The target is a YkgJ family cysteine cluster protein from a Euryarchaeota archaeon.

Target sequence: MRNRWWSAGLRFECQPDCGACCSSNGGIVYLNADEVKRIAKHEGLDAKRWVKERASRSRNGRIVLGHRADGACIYLEEDSKCSIHEFKPTQCKAFPWWRENLRTPGSWAKVKRECPGIDDPDAPLIDPNTIRGWMSRDDQVSRGIKRI

Starting binder sequence: GMYVQLVDQNGNPQPESPDEYQLDEEERREARRYYKKVRKDKEFREAFKEAVKTGQEQNADVTDDDGKKYDVDVVPIKRPDGELLIRLFIMPD

This is the structural model for those sequences.
Amino acid sequence: MRNRWWSAGLRFECQPDCGACCSSNGGIVYLNADEVKRIAKHEGLDAKRWVKERASRSRNGRIVLGHRADGACIYLEEDSKCSIHEFKPTQCKAFPWWRENLRTPGSWAKVKRECPGIDDPDAPLIDPNTIRGWMSRDDQVSRGIKRI
Amino acid sequence: GMYVQLVDQNGNPQPESPDEYQLDEEERREARRYYKKVRKDKEFREAFKEAVKTGQEQNADVTDDDGKKYDVDVVPIKRPDGELLIRLFIMPD
Repeated sequence: MRNRWWSAGLRFECQPDCGACCSSNGGIVYLNADEVKRIAKHEGLDAKRWVKERASRSRNGRIVLGHRADGACIYLEEDSKCSIHEFKPTQCKAFPWWRENLRTPGSWAKVKRECPGIDDPDAPLIDPNTIRGWMSRDDQVSRGIKRI
Repeated sequence: GMYVQLVDQNGNPQPESPDEYQLDEEERREARRYYKKVRKDKEFREAFKEAVKTGQEQNADVTDDDGKKYDVDVVPIKRPDGELLIRLFIMPD
């Protein structure tokens, strides 16, 4: 805890109309069973059908959000909004506060290159307890599942 | 990379919940192999004891017997039934 390089907090604010994390190569979004069930229910599908028709698979066979041929999330709308906003996966809600992003200042710098909201001098300073809370939430889902 | 090992309060490996993680045998074997390298380190042992004692996440900078370095996060997990487990995130330098 006291040894973390971000112990004084980090500035972050998601920028309006930014869809960078949802567009091509914006990342693989893992899902747990509850998330699959909630999104499927929202779309009027049972979970197994949703996995077959909407999801994709990572290289190691994990269920991930579906993506288009250009790599963008299937739920990314033309106005850069998420069509399942109320049911966003925990991984998406927790961004950028993933453990791998926060490992070192170098890891953070890599994410900053793709996210204009990171280290924005006008962004609020996010306290380390809030950051840790999101890391904990993401930890619970970040490995995903292979089968529903 | 990052390797994830769930253990009990005594450091004994535990299975992940199939509803949360569905690790295959190779993933479990890899995590167990790195855990064996890391668990001997004095800083890791102190961080592990502190995490169990306080319920708060700890971090350890680990060097294994071969001189390889790791960053290890030691994360207490309290299950709904009150059971305390520790999730280890093992990150080779």

All structures and binding outcomes here are predictions made by computer, and none has been measured.

## Position 22

The first variant carries Q22->L. In the starting design, our template, this loop glutamine lies against target I145, hydrogen-bonds to the backbone of target K146 and R147, and binds target R62 through its own backbone. With leucine, predicted affinity is neither raised nor lowered, so the template stays.

L22 keeps the R62 and I145 contacts but has no amide for the other bonds. Binder L23 now rests on target R143, which may offset the loss.

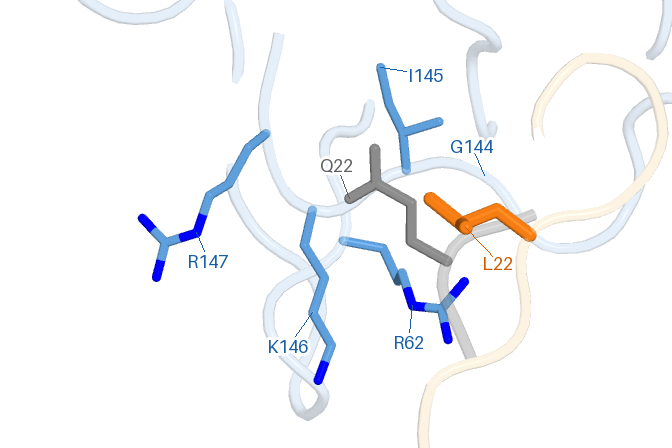
Q22->L near target R62, G144, I145, K146 and R147, with the old side chain gray, the new one orange and target residues blue. Dashes in these pictures mark polar contacts in a single prediction; the text goes by what most predictions agree on, which may be fewer bonds.

## Position 87

R87->E reverses the charge of a strand residue that has no lasting contact with the target. The prediction is that binding stays flat, and the template is unchanged.

E87 forms a salt bridge with target R143, but binder M2, Y21 and Q22 lose hydrogen bonds to target R143, D139 and R147, respectively. The gain and the losses may cancel.

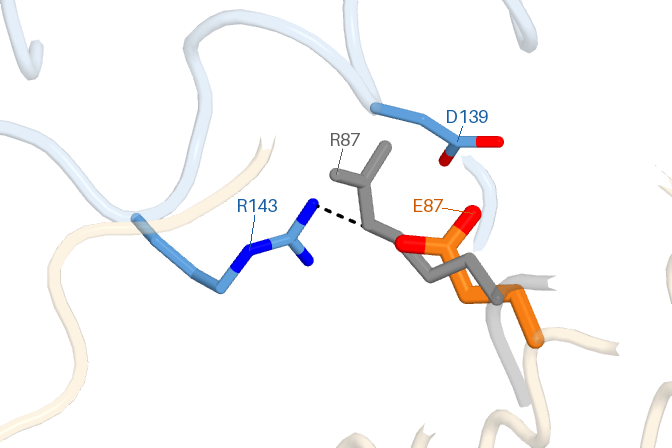
R87->E with target D139 and R143.

## Position 93

D93->E lengthens the binder's last residue, which forms a salt bridge with target R103. If this substitution were made, binding would probably be unaffected, so it is not kept.

E93 only grazes R103, and a few contacts shift elsewhere. The original salt bridge therefore seems to contribute little.

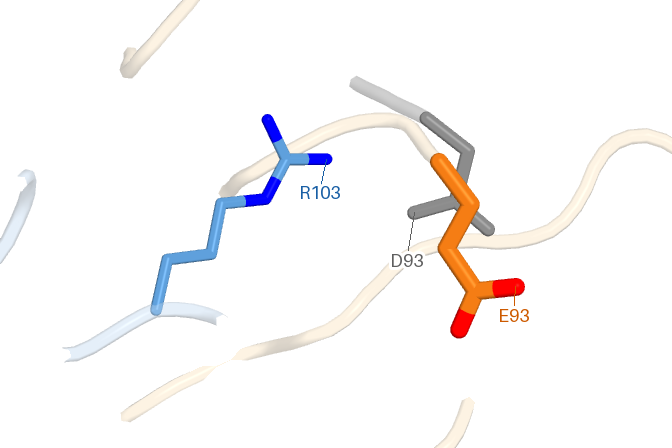
D93->E beside target R103.

## Position 2

M2->D replaces a first-strand methionine whose backbone hydrogen-bonds to target R143. Given this substitution, the model expects improved binding, and the variant becomes the template.

D2 retains the backbone bond and adds a salt bridge to the same arginine. The likely benefit is a complementary charge gained without giving up an existing contact.

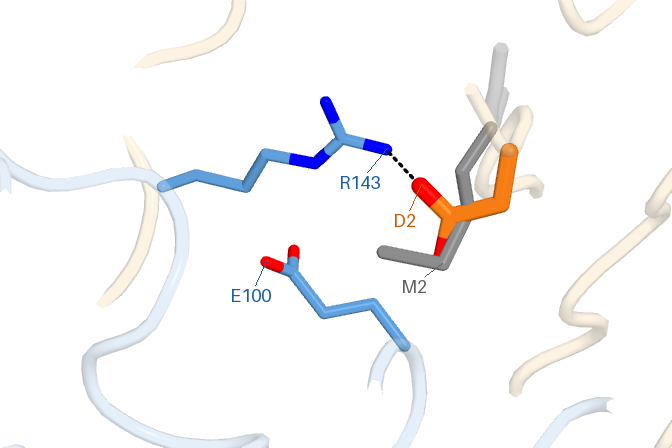
M2->D with target E100 and R143.

## Position 73

Consider D73->V, in the third strand, where the aspartate forms salt bridges with target R4 and R99. Predicted affinity falls sharply, and D73 stays.

The model cannot place this variant on the target with confidence, so there are no new contacts to read. Valine cannot pair with either arginine, and its substitution probably removes an electrostatic anchor.

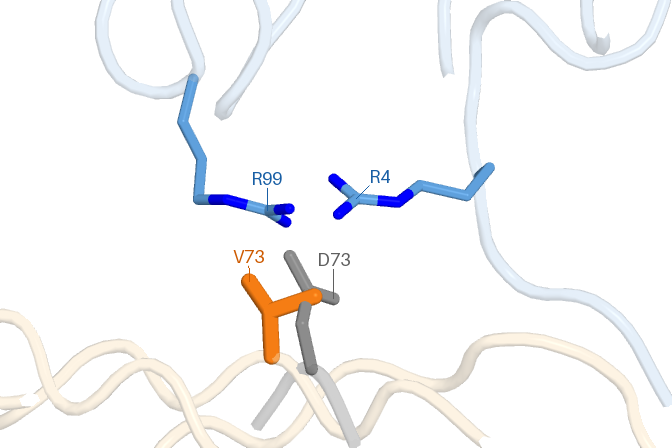
D73->V with target R4 and R99.

## Position 21

Y21->S shrinks a loop tyrosine that leans on target R143 and hydrogen-bonds to the backbone of target D139. The call is for essentially level binding, and the template keeps tyrosine.

S21 hydrogen-bonds along the target backbone from Q140 to R143 and touches V141 and R143, while binder Q22 loses contact with target I145. A small polar residue apparently offers an alternative fit of similar value.

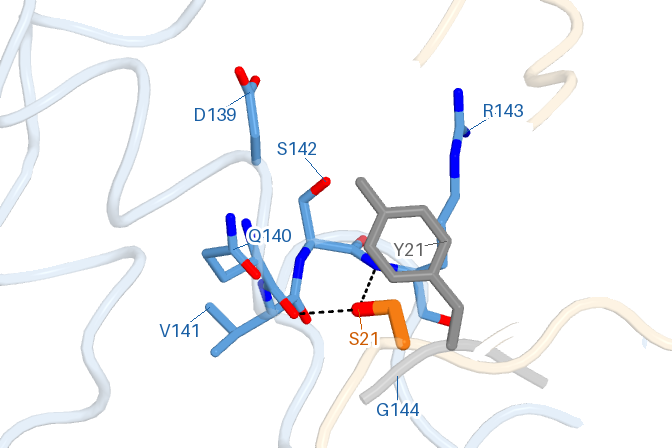
Y21->S beside the target stretch from D139 to G144.

## Position 91

M91->W changes a fourth-strand methionine that lies against target R103 and hydrogen-bonds to it through the backbone. With this substitution, binding would probably be improved, and it is carried forward.

W91 still rests on R103, although the backbone bond is gone, and binder V4 gains contact with target R143. A broad aromatic ring suits arginine's flat, charged end, which may explain the gain.

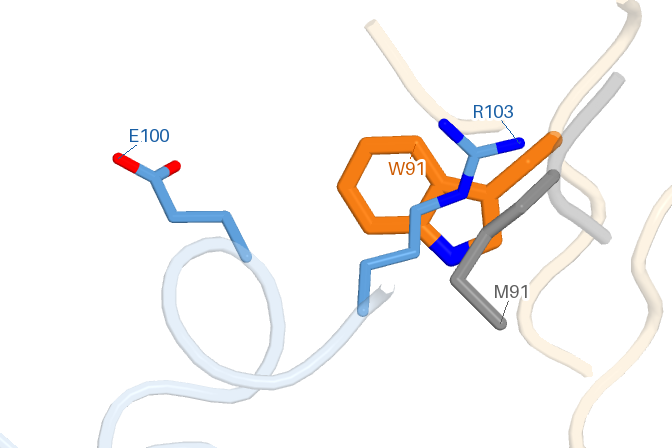
M91->W with target E100 and R103.

## Position 20

E20->D shortens a loop glutamate that only brushes target Q140 and G144. The model expects stronger binding, so this variant is the new template.

D20 makes a hydrogen bond to target N32. The charge is the same, so the advantage probably comes from geometry, with the shorter side chain holding its carboxylate where N32 can meet it.

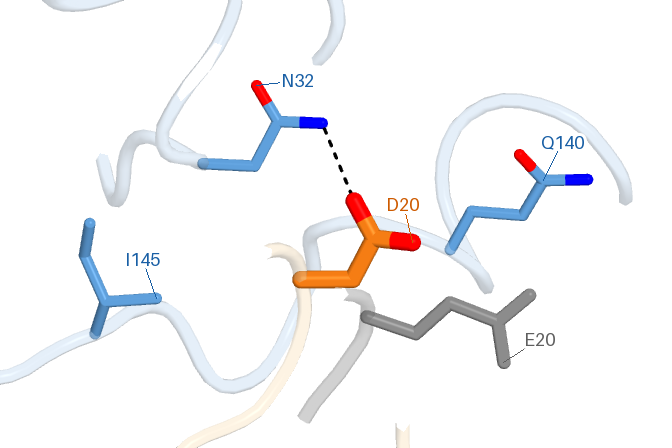
E20->D with target N32, Q140 and I145.

## Position 3

Consider Y3->D, at a strand tyrosine in marginal contact with target R143. Relative to the template, predicted affinity is lowered, and the substitution is dropped.

D3 is just as marginal, so the contacts do not explain the decline. Aspartate is generally a poor strand former and might unsettle the binder's sheet. Placing an acid near an arginine does not guarantee a salt bridge.

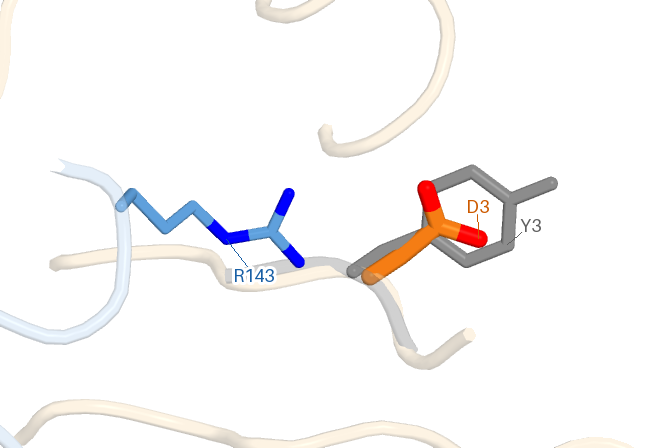
Y3->D near target R143.

## Position 59

N59->K replaces a second-strand asparagine that touches and hydrogen-bonds to target R2. Binding is predicted to be about level, and the template stands.

K59 lies against target R4 instead, bringing like charges together, and binder E57 loses its salt bridge to target R132. Both changes look unfavorable, so the contacts leave this tolerance unexplained.

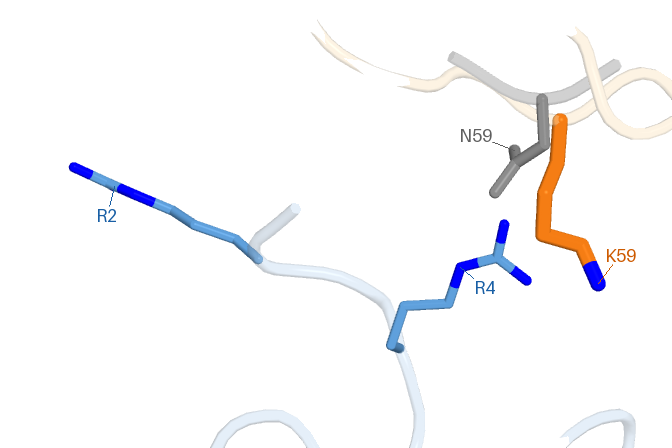
N59->K with target R2 and R4.

## Position 89

F89->V removes a fourth-strand aromatic ring that sits against target R99 and D139. If it were made, binding would probably be compromised, so F89 is retained.

V89 reaches R99 but not D139, and binder Y21 loses its hydrogen bond to the D139 backbone. Valine seems too small to span the surface that phenylalanine covers.

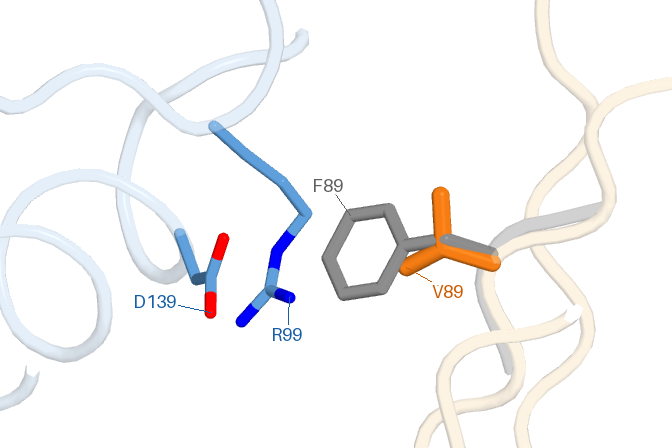
F89->V with target R99 and D139.

## Position 93 again

D93->Q neutralizes the terminal side chain, which in the current template no longer holds a contact with the target. Given glutamine, the model expects improved binding, and the variant becomes the template.

Q93 merely skims target R103, and the main changes are elsewhere. Binder D20 gains a backbone-to-backbone hydrogen bond with target G144, and binder E27 gains a salt bridge with target K146. Binder Y21 trades its bond to target D139 for contact with target R62. The benefit may come from this reseating, though its link to position 93 is unclear.

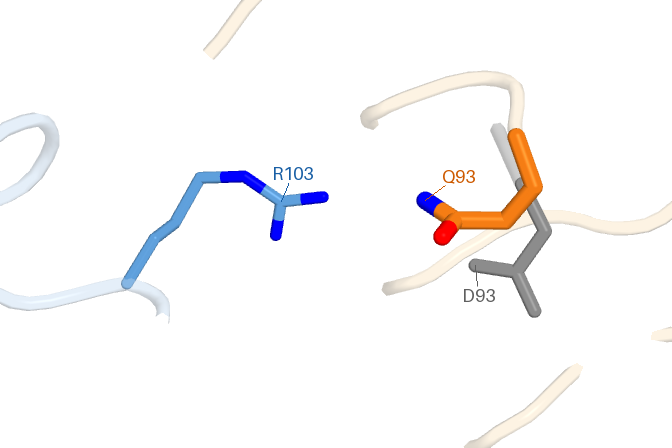
D93->Q beside target R103.

## Position 16

Consider E16->D, which shortens a loop residue with no persistent target contact. Predicted affinity is greatly lowered, and the template keeps E16.

D16 makes no lasting contact either. Further along the loop, however, binder D19 loses its contact and backbone bond with target A33, and binder D20 loses target N32. New hydrogen bonds from binder D2 and Y21 evidently fail to compensate. Position 16 may help shape the loop that presents D19 and D20.

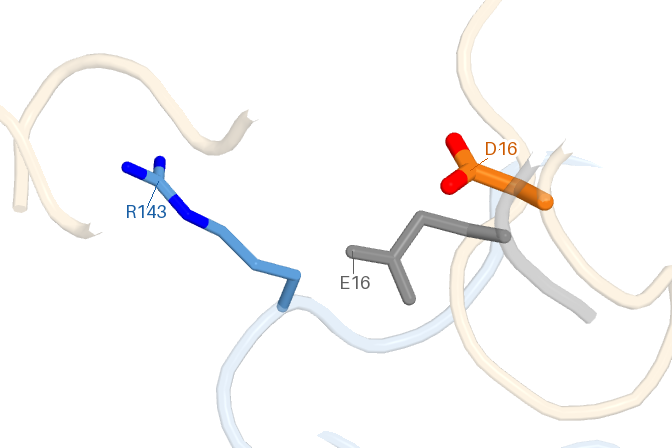
E16->D with target R143.

## Position 20 again

D20->M replaces the aspartate that hydrogen-bonds to target N32 and, backbone to backbone, to target G144. Predicted binding is down by a wide margin, so D20 stays.

M20 lies against target Q140 and makes neither bond. Binder D19, Y21 and E27 also lose contacts, although D2 and Y21 find new ones. Methionine, like the earlier glutamate, is longer than aspartate and misses N32, suggesting that this site needs a short hydrogen-bond acceptor.

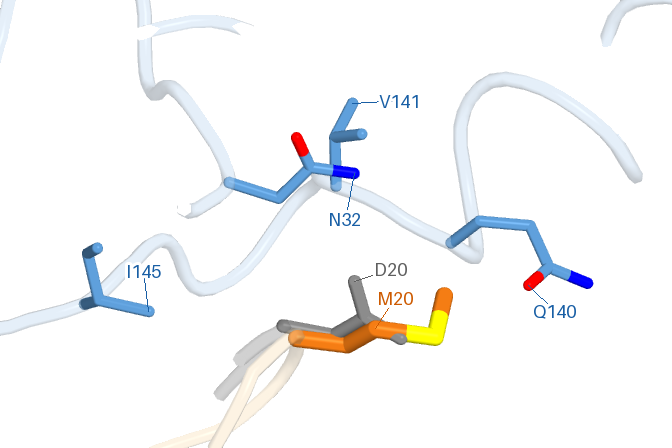
D20->M with target N32, Q140, V141 and I145.

## Position 60

A60->V enlarges a second-strand alanine that lightly touches target R2. With valine, binding would probably be weakened, and the template is kept.

V60 has no stable target contact. Binder Y21 and L23 find new partners, while the contacts of binder D20, Y21 and E27 with target G144, R62 and K146, respectively, disappear. These are the ones gained with Q93, so the added bulk may shift how the whole binder sits.

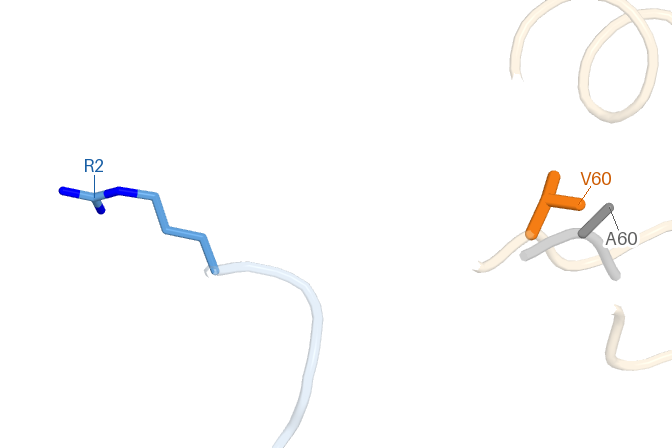
A60->V near target R2.

## Position 16 again

E16->R reverses the charge of the loop glutamate, which itself holds no target contact. The model expects greatly diminished binding, and the substitution is rejected.

R16 also stays clear of the target. Binder D19 again loses target A33, and binder D20 loses target N32, resting on target Q140 instead. Aspartate preserved the charge and caused the same losses, so charge alone cannot be the explanation. Glutamate's length and chemistry together probably support the loop.

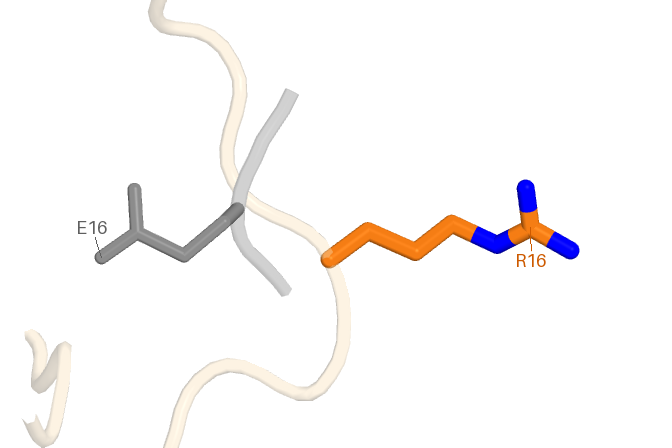
E16->R, with the old binder laid onto the new pose and no target residue close enough to be drawn.

## What this target wants

The best design combines M2->D, E20->D, M91->W and D93->Q, and is predicted to bind far better than the starting design, with a confidently modelled interface.

Final binder sequence: GDYVQLVDQNGNPQPESPDDYQLDEEERREARRYYKKVRKDKEFREAFKEAVKTGQEQNADVTDDDGKKYDVDVVPIKRPDGELLIRLFIWPQ

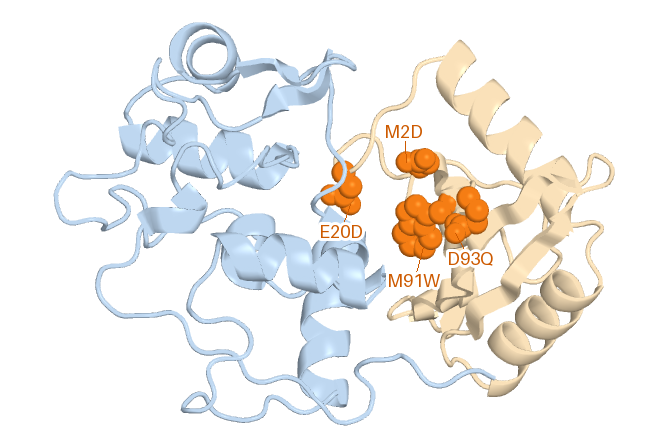
The final complex, with the target pale blue, the binder pale orange and side chains that differ from the start as orange spheres.

The predictions favor acids and aromatic rings on the binder's sheet, facing the target's arginines. Binder D73 pairs with target R4 and R99, binder F89 covers target R99 and D139, and binder W91 lies against target R99 and R103. Binder E57, D61 and D71 add salt bridges, as do D24 and E27 outside the sheet, although none of these was varied.

They also favor a well-positioned binder loop, with D19 against target A33, a short acid at position 20 bonding to target N32, and glutamate behind them at 16. Binder positions 21 and 22 are more forgiving, accepting serine and leucine. Aspartate at 2 and glutamine at 93 are preferred, though neither holds a firm contact in the final model.

The substitutions to avoid, by these predictions, are those that remove the acid at binder position 73, lengthen 20, replace the ring at 89 or 3 with a small side chain, add bulk at 60, or disturb E16. A residue can matter to predicted binding without touching the target.